The surface this nanobody covers on its target, a bacterial PilT protein domain protein, combines a helix bearing exposed isoleucines, a neighbouring acidic stretch and a patch around a proline.

Target sequence: MGILVDANIYLAVILNEPEKIKIIEITQADDLISPAVLPFEIGNALSAMYKRNRLDKNQIIECYSIFQQIPIRLINVNVQTSLAIAADYGIYAYDAYYLEIAKRFKCSLMSLDNRMKEVASDLGIHLLEV

Starting nanobody, the first lead: EVQLVESGGGLVQPGGSLRLSCAASGSISDVRFKAWYRQAPGKGRELVAGILWFGLTVYADSVKGRFTISRDNAKNTLYLQMNSLRPEDTAVYYCAFVTARNEGGVPPYYWGQGTLVTVSS

Modelled complex:
């Protein structure tokens, strides 16, 4: 069974955030799953870091190269089901995509986002804490 | 059946270097993570360095820039090059191989017996 992993977890690993080691220890024995939009989310986050002068051009390209090394099973979302979740909980569709997949595949979710974790718990989705 | 055997530990002065080796015997399929852990007396075991099966390496902040993990997949051997050693690096160093989770409830870790590294004047 795989672990559904939010974009912020991958970012913590590729940016060497303090959580990196614990994330690797929790996930190393399992396959990683994420919504098919994940690469666009990573790209957007890296671009935002460039615009905020946190990373330079070479750094964002290198970070994406590191991300590309990670073998991830990318899953197509059910957008209509995701929108129903988003409306019910007042969250954005991109967060709902994760919840839709986690519910449909009955897999555990790992995220650093407190709001996503709250909704996941309410939906009966098992959380892996960092 | 897999056995991991560490070697290369010993006594070294601060600033010195050691190279640890971990030889795996037997056939292992689906190894996901190869790592060195260490445990100082009275402390918990901590990850020092690891390499995921797809090549990404990780290092504890306390050793980054001083230690280098590497592997030889053909020889089923894991290495740790330890440079600029400090007294706080003194610990028993353990090799660990982690396999894919294929069976519920069965721990996927294989551990060596450990090799002692002592860094003192």
């Amino acid at each position: 069974m795989g672990i559904l992993v939010d974009a912020n977890i991958y970012l913590a690993v590729i940016l060497n955030e303090p959580e990196k080691i614990k994330i690797i220890e929790i996930t190393q024995a399992d396959d990683l799953i994420s919504p098919a939009v994940l690469p666009f989310e990573i790209g957007n986050a890296l671009s935002a870091m460039y615009k905020r002068n946190r990373l330079d051009k070479n750094q964002i390209i290198e970070c994406y190269s590191i991300f590309q090394q990670i073998p991830i099973r990318l899953i197509n979302v059910n957008v209509q089901t995701s929108l129903a979740i988003a409306a019910d909980y007042g969250i954005y569709a991109y967060d709902a995509y994760y919840l839709e997949i986690a519910k449909r595949f009955k897999c555990s979710l790992m995220s650093l986002d407190n709001r996503m974790k709250e909704v996941a718990s309410d939906l009966g989705i098992h959380l892996l804490e960092v | 059946e897999v056995q991991l055997v560490e070697s290369g530990g010993g006594l070294v002065q601060p600033g010195g270097s050691l190279r640890l080796s971990c030889a795996a015997s037997g056939s292992i399929s689906d190894v996901r993570f190869k790592a060195w852990y260490r445990q100082a007396p009275g402390k918990g075991r901590e990850l020092v360095a690891g390499i995921l099966w797809f090549g990404l390496t990780v290092y504890a902040d306390s050793v980054k820039g001083r230690f280098t993990i590497s592997r030889d997949n053909a020889k089923n051997t894991l290495y740790l090059q330890m440079n600029s050693l400090r007294p706080e690096d003194t610990a028993v160093y353990y090799c660990a191989f982690v396999t894919a989770r294929n069976e519920g409830g069965v721990p996927p870790y294989y551990w060596g017996q450990g090799t002692l590294v002592t860094v003192s004047s």

Every structure and outcome here is computed, and none comes from measurement. Numbering runs sequentially along each chain rather than by an antibody scheme, and all substitutions are in the binder.

## Round 1

Problem: Do Tyr59 to Glu and Pro107 to Val damage the interface?

Solution: No, predicted binding improves, and both are kept. In CDR3, Val107 settles against target Ala29, where proline made no lasting contact, although binder Arg101 stops packing there. Position 59 in CDR2 only grazes target Ile21 either way. Neither substitution can be credited alone.

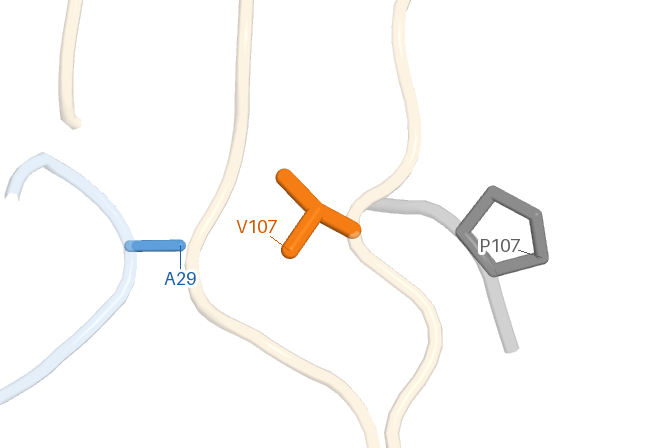
Pro107 to Val beside target Ala29, with the old side chain gray, the new one orange and the target blue. The close-ups each come from a single predicted structure, whose polar contacts are dashed; a bond that most other predictions lack is treated as absent in the text.

## Round 2

Problem: Would Tyr109 to Phe be worth keeping?

Solution: No, predicted binding declines sharply. This CDR3 tyrosine hydrogen-bonds to target Gln28, and with phenylalanine the binder has no reliable placement. Only the hydroxyl is removed, so it probably helps anchor the current lead.

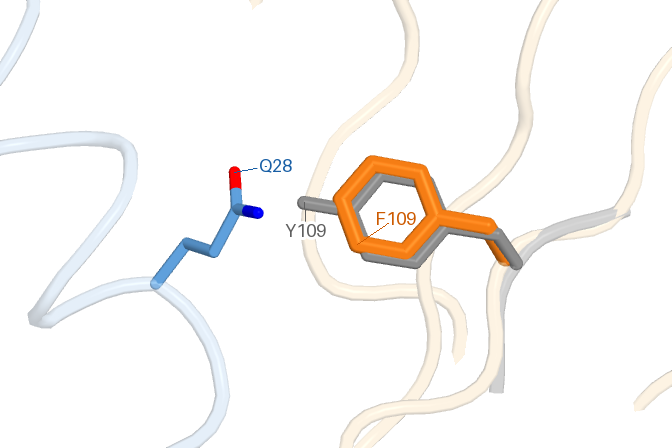
Tyr109 to Phe near target Gln28, overlaid on the lead's pose.

## Round 3

Problem: How does predicted affinity change with Thr99 to Ile and Arg101 to Gln?

Solution: It falls steeply. In CDR3, Gln101 retains the backbone hydrogen bond to target Ala29 but, being neutral, loses the salt bridge to target Asp30. Position 99 still just brushes Ala29, while the binder shifts and its Val107 leaves that alanine. The lost charge is a plausible, though not isolated, cause.

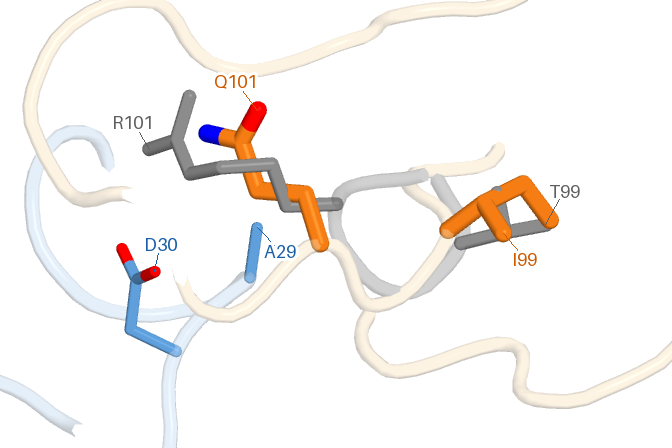
Thr99 to Ile and Arg101 to Gln beside target Ala29 and Asp30.

## Round 4

Problem: Does Phe54 to Leu harm the interface?

Solution: Yes, predicted binding suffers badly. The CDR2 phenylalanine rests on target Gln69, Ile70 and Pro71, whereas leucine yields no dependable pose. This patch seems to need a flat ring as well as hydrophobicity.

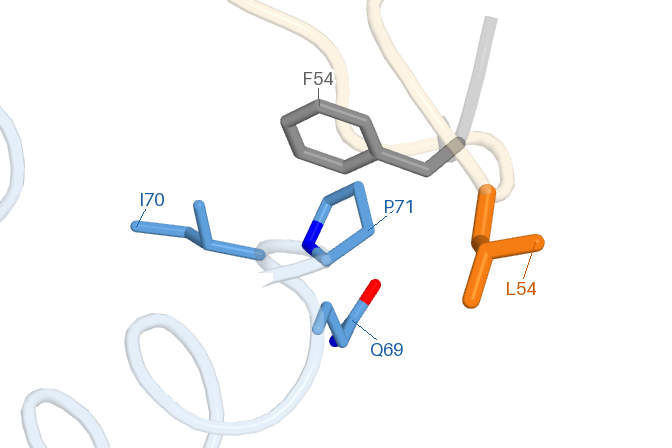
Phe54 to Leu beside target Gln69, Ile70 and Pro71.

## Round 5

Problem: Are Val58 to Ile and Val98 to Arg worth adopting?

Solution: No, modelled binding declines. Position 58 in CDR2 still meets target Lys20, Ile21 and Ile24, and position 98 in CDR3 still meets target Gln28. However, Gln28 loses its hydrogen bond with binder Tyr109, while its backbone gains one from binder Arg32. Either larger side chain may crowd the helix.

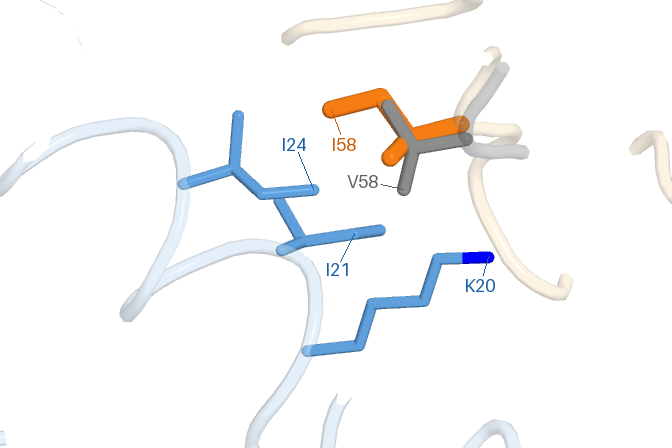
Val58 to Ile beside target Lys20, Ile21 and Ile24.

## Round 6

Problem: What happens to predicted affinity with Trp53 to Gly and Leu56 to Ala?

Solution: It drops sharply, leaving the pose uncertain. In the current lead's CDR2, Trp53 lies against target Pro71, and Leu56 skims target Val13, Ile66 and Gln69. Removing so much nonpolar surface probably costs packing, though each substitution's share is unknown.

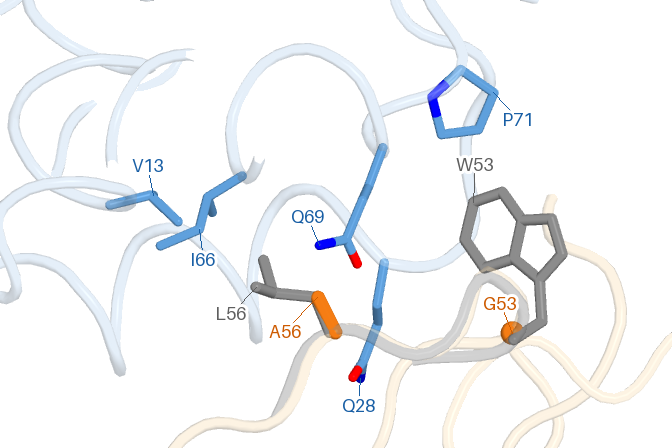
Trp53 to Gly and Leu56 to Ala near target Val13, Ile66, Gln69 and Pro71, overlaid on the lead's pose.

## Round 7

Problem: Do Phe33 to Ala and Leu52 to Lys weaken the interface?

Solution: Yes, predicted binding suffers greatly, and no convincing complex emerges. Binder Phe33 in CDR1 and Leu52 in CDR2 both cover target Ile24, with Phe33 also reaching target Gln28. A gap and a charge would each plausibly suit that isoleucine poorly.

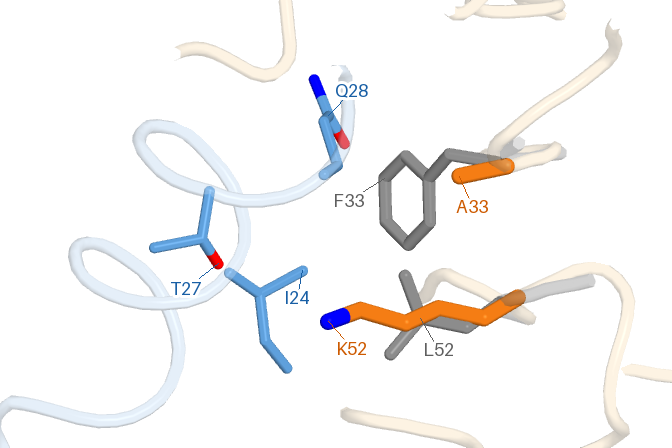
Phe33 to Ala and Leu52 to Lys near target Ile24 and Gln28, overlaid on the lead's pose.

## Round 8

Problem: Would Phe33 to Ala with Thr57 to Asn merit keeping?

Solution: No, computed binding declines steeply. Ala33 touches target Gln28 but no longer Ile24. In CDR2, Asn57 lacks threonine's backbone hydrogen bond to target Lys20, and Val58 leaves target Ile21. The grip on the helix appears to loosen, through either substitution or both.

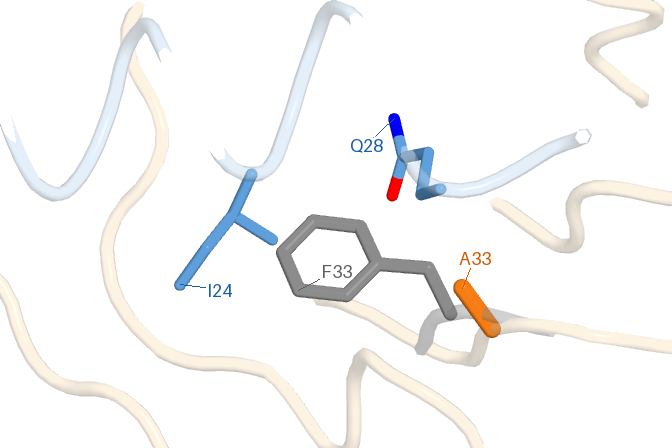
Phe33 to Ala beside target Ile24 and Gln28.

## Round 9

Problem: How do Arg32 to Pro and Gly55 to Pro affect predicted affinity?

Solution: It plunges, with no trustworthy pose. Arg32 in CDR1 contacts target Gln28 and forms a salt bridge with target Asp31, which proline cannot make. Gly55 in CDR2 lightly touches target Gln69. Either proline might also distort its loop.

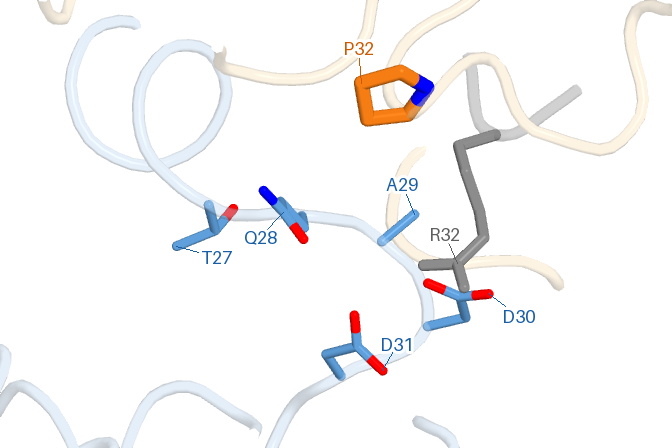
Arg32 to Pro beside target Gln28, Asp30 and Asp31.

## Round 10

Problem: Is Phe54 to Ile damaging?

Solution: Yes, binding is expected to suffer severely, and the binder's placement becomes unclear. Like leucine, branched isoleucine apparently cannot replace an aromatic face against target Gln69, Ile70 and Pro71.

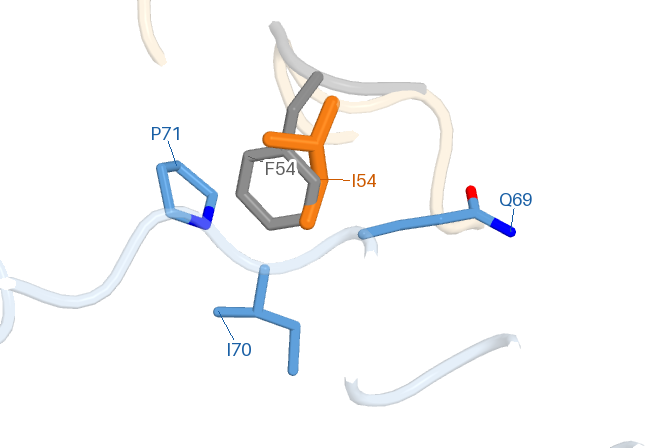
Phe54 to Ile beside target Gln69, Ile70 and Pro71.

## Round 11

Problem: Should Leu56 to Arg and Arg101 to Ser be kept?

Solution: No, predicted binding is far weaker, without a settled pose. Ser101 cannot form the salt bridge to target Asp30, and Arg56 would bring charge near the target's nonpolar Val13 and Ile66. Either could explain the loss.

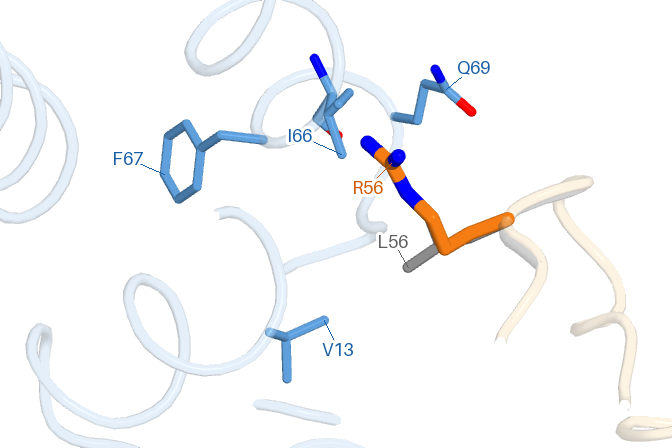
Leu56 to Arg near target Val13, Ile66, Phe67 and Gln69, overlaid on the lead's pose.

## Round 12

Problem: What does Tyr109 to Glu do to predicted affinity?

Solution: Predicted affinity falls sharply, and the pose is doubtful. Glutamate can accept hydrogen bonds, but it is shorter and charged, so it probably cannot reproduce tyrosine's contact with target Gln28.

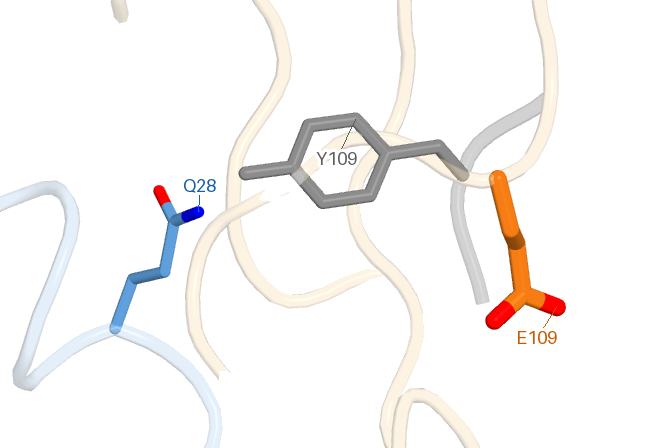
Tyr109 to Glu near target Gln28, overlaid on the lead's pose.

## Round 13

Problem: Do Phe54 to Tyr and Pro108 to Asn harm the interface?

Solution: No, predicted binding benefits, and both join the current lead. Tyr54 keeps a ring on target Gln69, Ile70 and Pro71. Position 108 makes no persistent contact before or after, but binder Arg101 gains packing against target Ala29 and Asp30. Removing proline may let CDR3 settle, though the two effects are not separated.

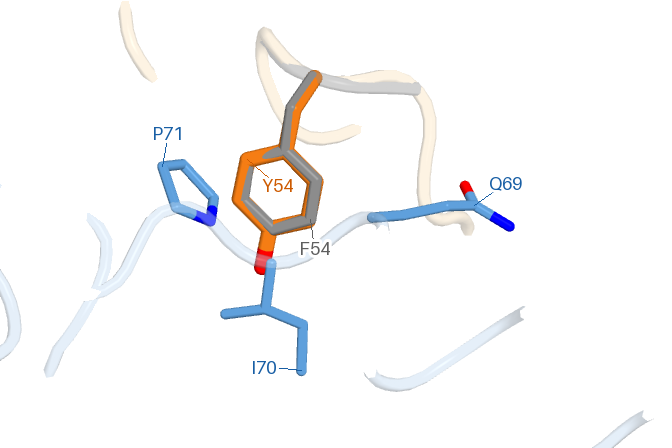
Phe54 to Tyr beside target Gln69, Ile70 and Pro71.

## Round 14

Problem: Would Val58 to Ala be worth adopting?

Solution: Yes, modelled binding improves, and it is carried forward. Ala58 keeps target Lys20 and Ile21 but releases Ile24, which binder Leu56 now contacts. In the binder's framework, Asp61 meets target Pro18, and Lys64 hydrogen-bonds to the backbone of target Asn16. The smaller side chain seemingly permits closer seating, outweighing the loss of binder Tyr109's hydrogen bond to target Gln28.

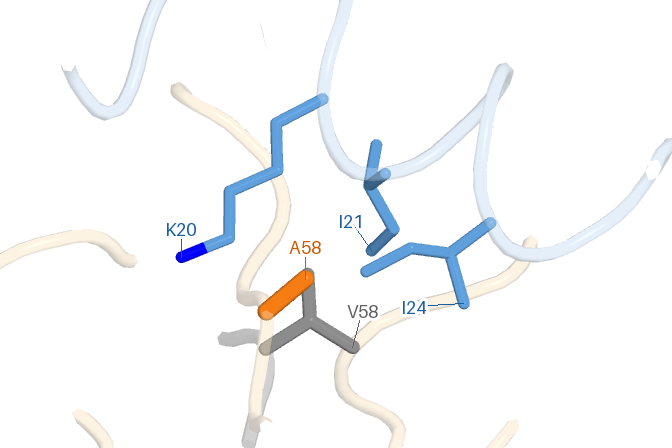
Val58 to Ala beside target Lys20, Ile21 and Ile24.

## Round 15

Problem: How does predicted affinity respond to Glu59 to Asp?

Solution: It falls. Both residues merely graze target Ile21, so local contacts do not explain why. Elsewhere, binder Tyr109 regains target Gln28, but binder Tyr37 loses its hydrogen bond to target Glu25, and binder Leu56 and Asp61 leave target Ile24 and Pro18, respectively. The effect may be indirect.

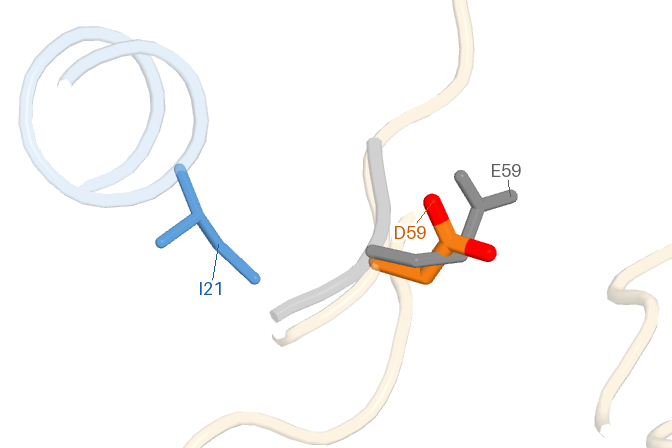
Glu59 to Asp beside target Ile21.

## Round 16

Problem: Do Trp53 to Ser and Tyr109 to Asp damage the interface?

Solution: Yes, predicted binding suffers. Ser53 loses tryptophan's packing against target Pro71, and Asp109 loses tyrosine's faint touch on target Glu25. Binder Leu56 and Asp61 again lose their packing. The missing tryptophan is a reasonable suspect, but it is not tested alone.

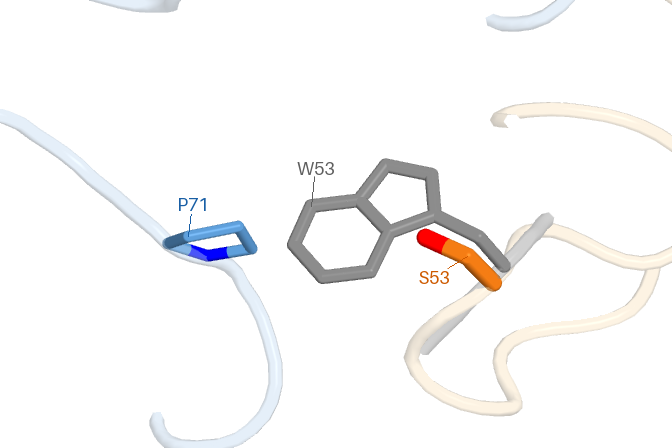
Trp53 to Ser beside target Pro71.

## Round 17

Problem: Are Phe33 to Leu and Thr57 to Ile worth keeping?

Solution: No, computed binding declines. Leu33 holds target Gln28 but misses Ile24, while Ile57 preserves the backbone hydrogen bond to target Lys20. Binder Arg32 gains a bond to the Gln28 backbone, yet binder Tyr37, Leu56 and Ala58 lose target Glu25, Ile24 and Ile21, respectively. Leucine may be too small, although Ile57 could contribute.

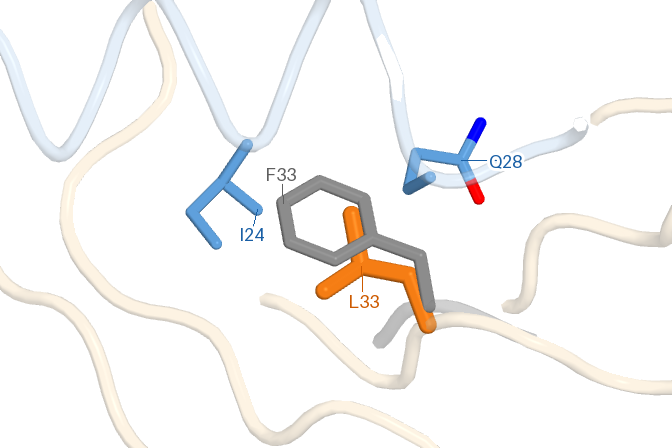
Phe33 to Leu beside target Ile24 and Gln28.

## What the target favors

The best design comes from round 14 and is predicted to bind far better than the start, with a confidently modelled interface. It carries Phe54 to Tyr, Val58 to Ala, Tyr59 to Glu, Pro107 to Val and Pro108 to Asn.

Final sequence: EVQLVESGGGLVQPGGSLRLSCAASGSISDVRFKAWYRQAPGKGRELVAGILWYGLTAEADSVKGRFTISRDNAKNTLYLQMNSLRPEDTAVYYCAFVTARNEGGVVNYYWGQGTLVTVSS

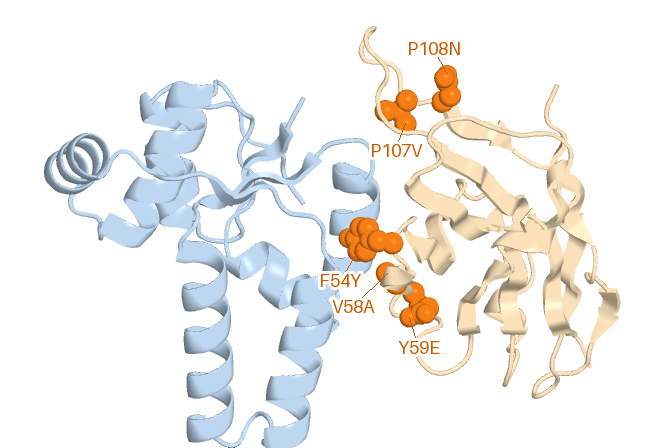
The final complex, with the target pale blue, the binder pale orange and the substituted side chains as orange spheres.

The predictions favor aromatic rings at binder positions 53 and 54 against the target's Pro71 patch, and nonpolar Phe33, Leu52 and Leu56 around target Ile24. They favor arginines at binder positions 32 and 101, opposite target Asp31 and Asp30. Much of this evidence comes from paired substitutions. Single substitutions support a ring at 54, a small residue at 58, glutamate over aspartate at 59, and tyrosine at 109, although the best design does without its hydrogen bond.

The predictions argue against shrinking the aromatic side chains, neutralizing the arginines, or placing lysine or arginine against the target's nonpolar patches.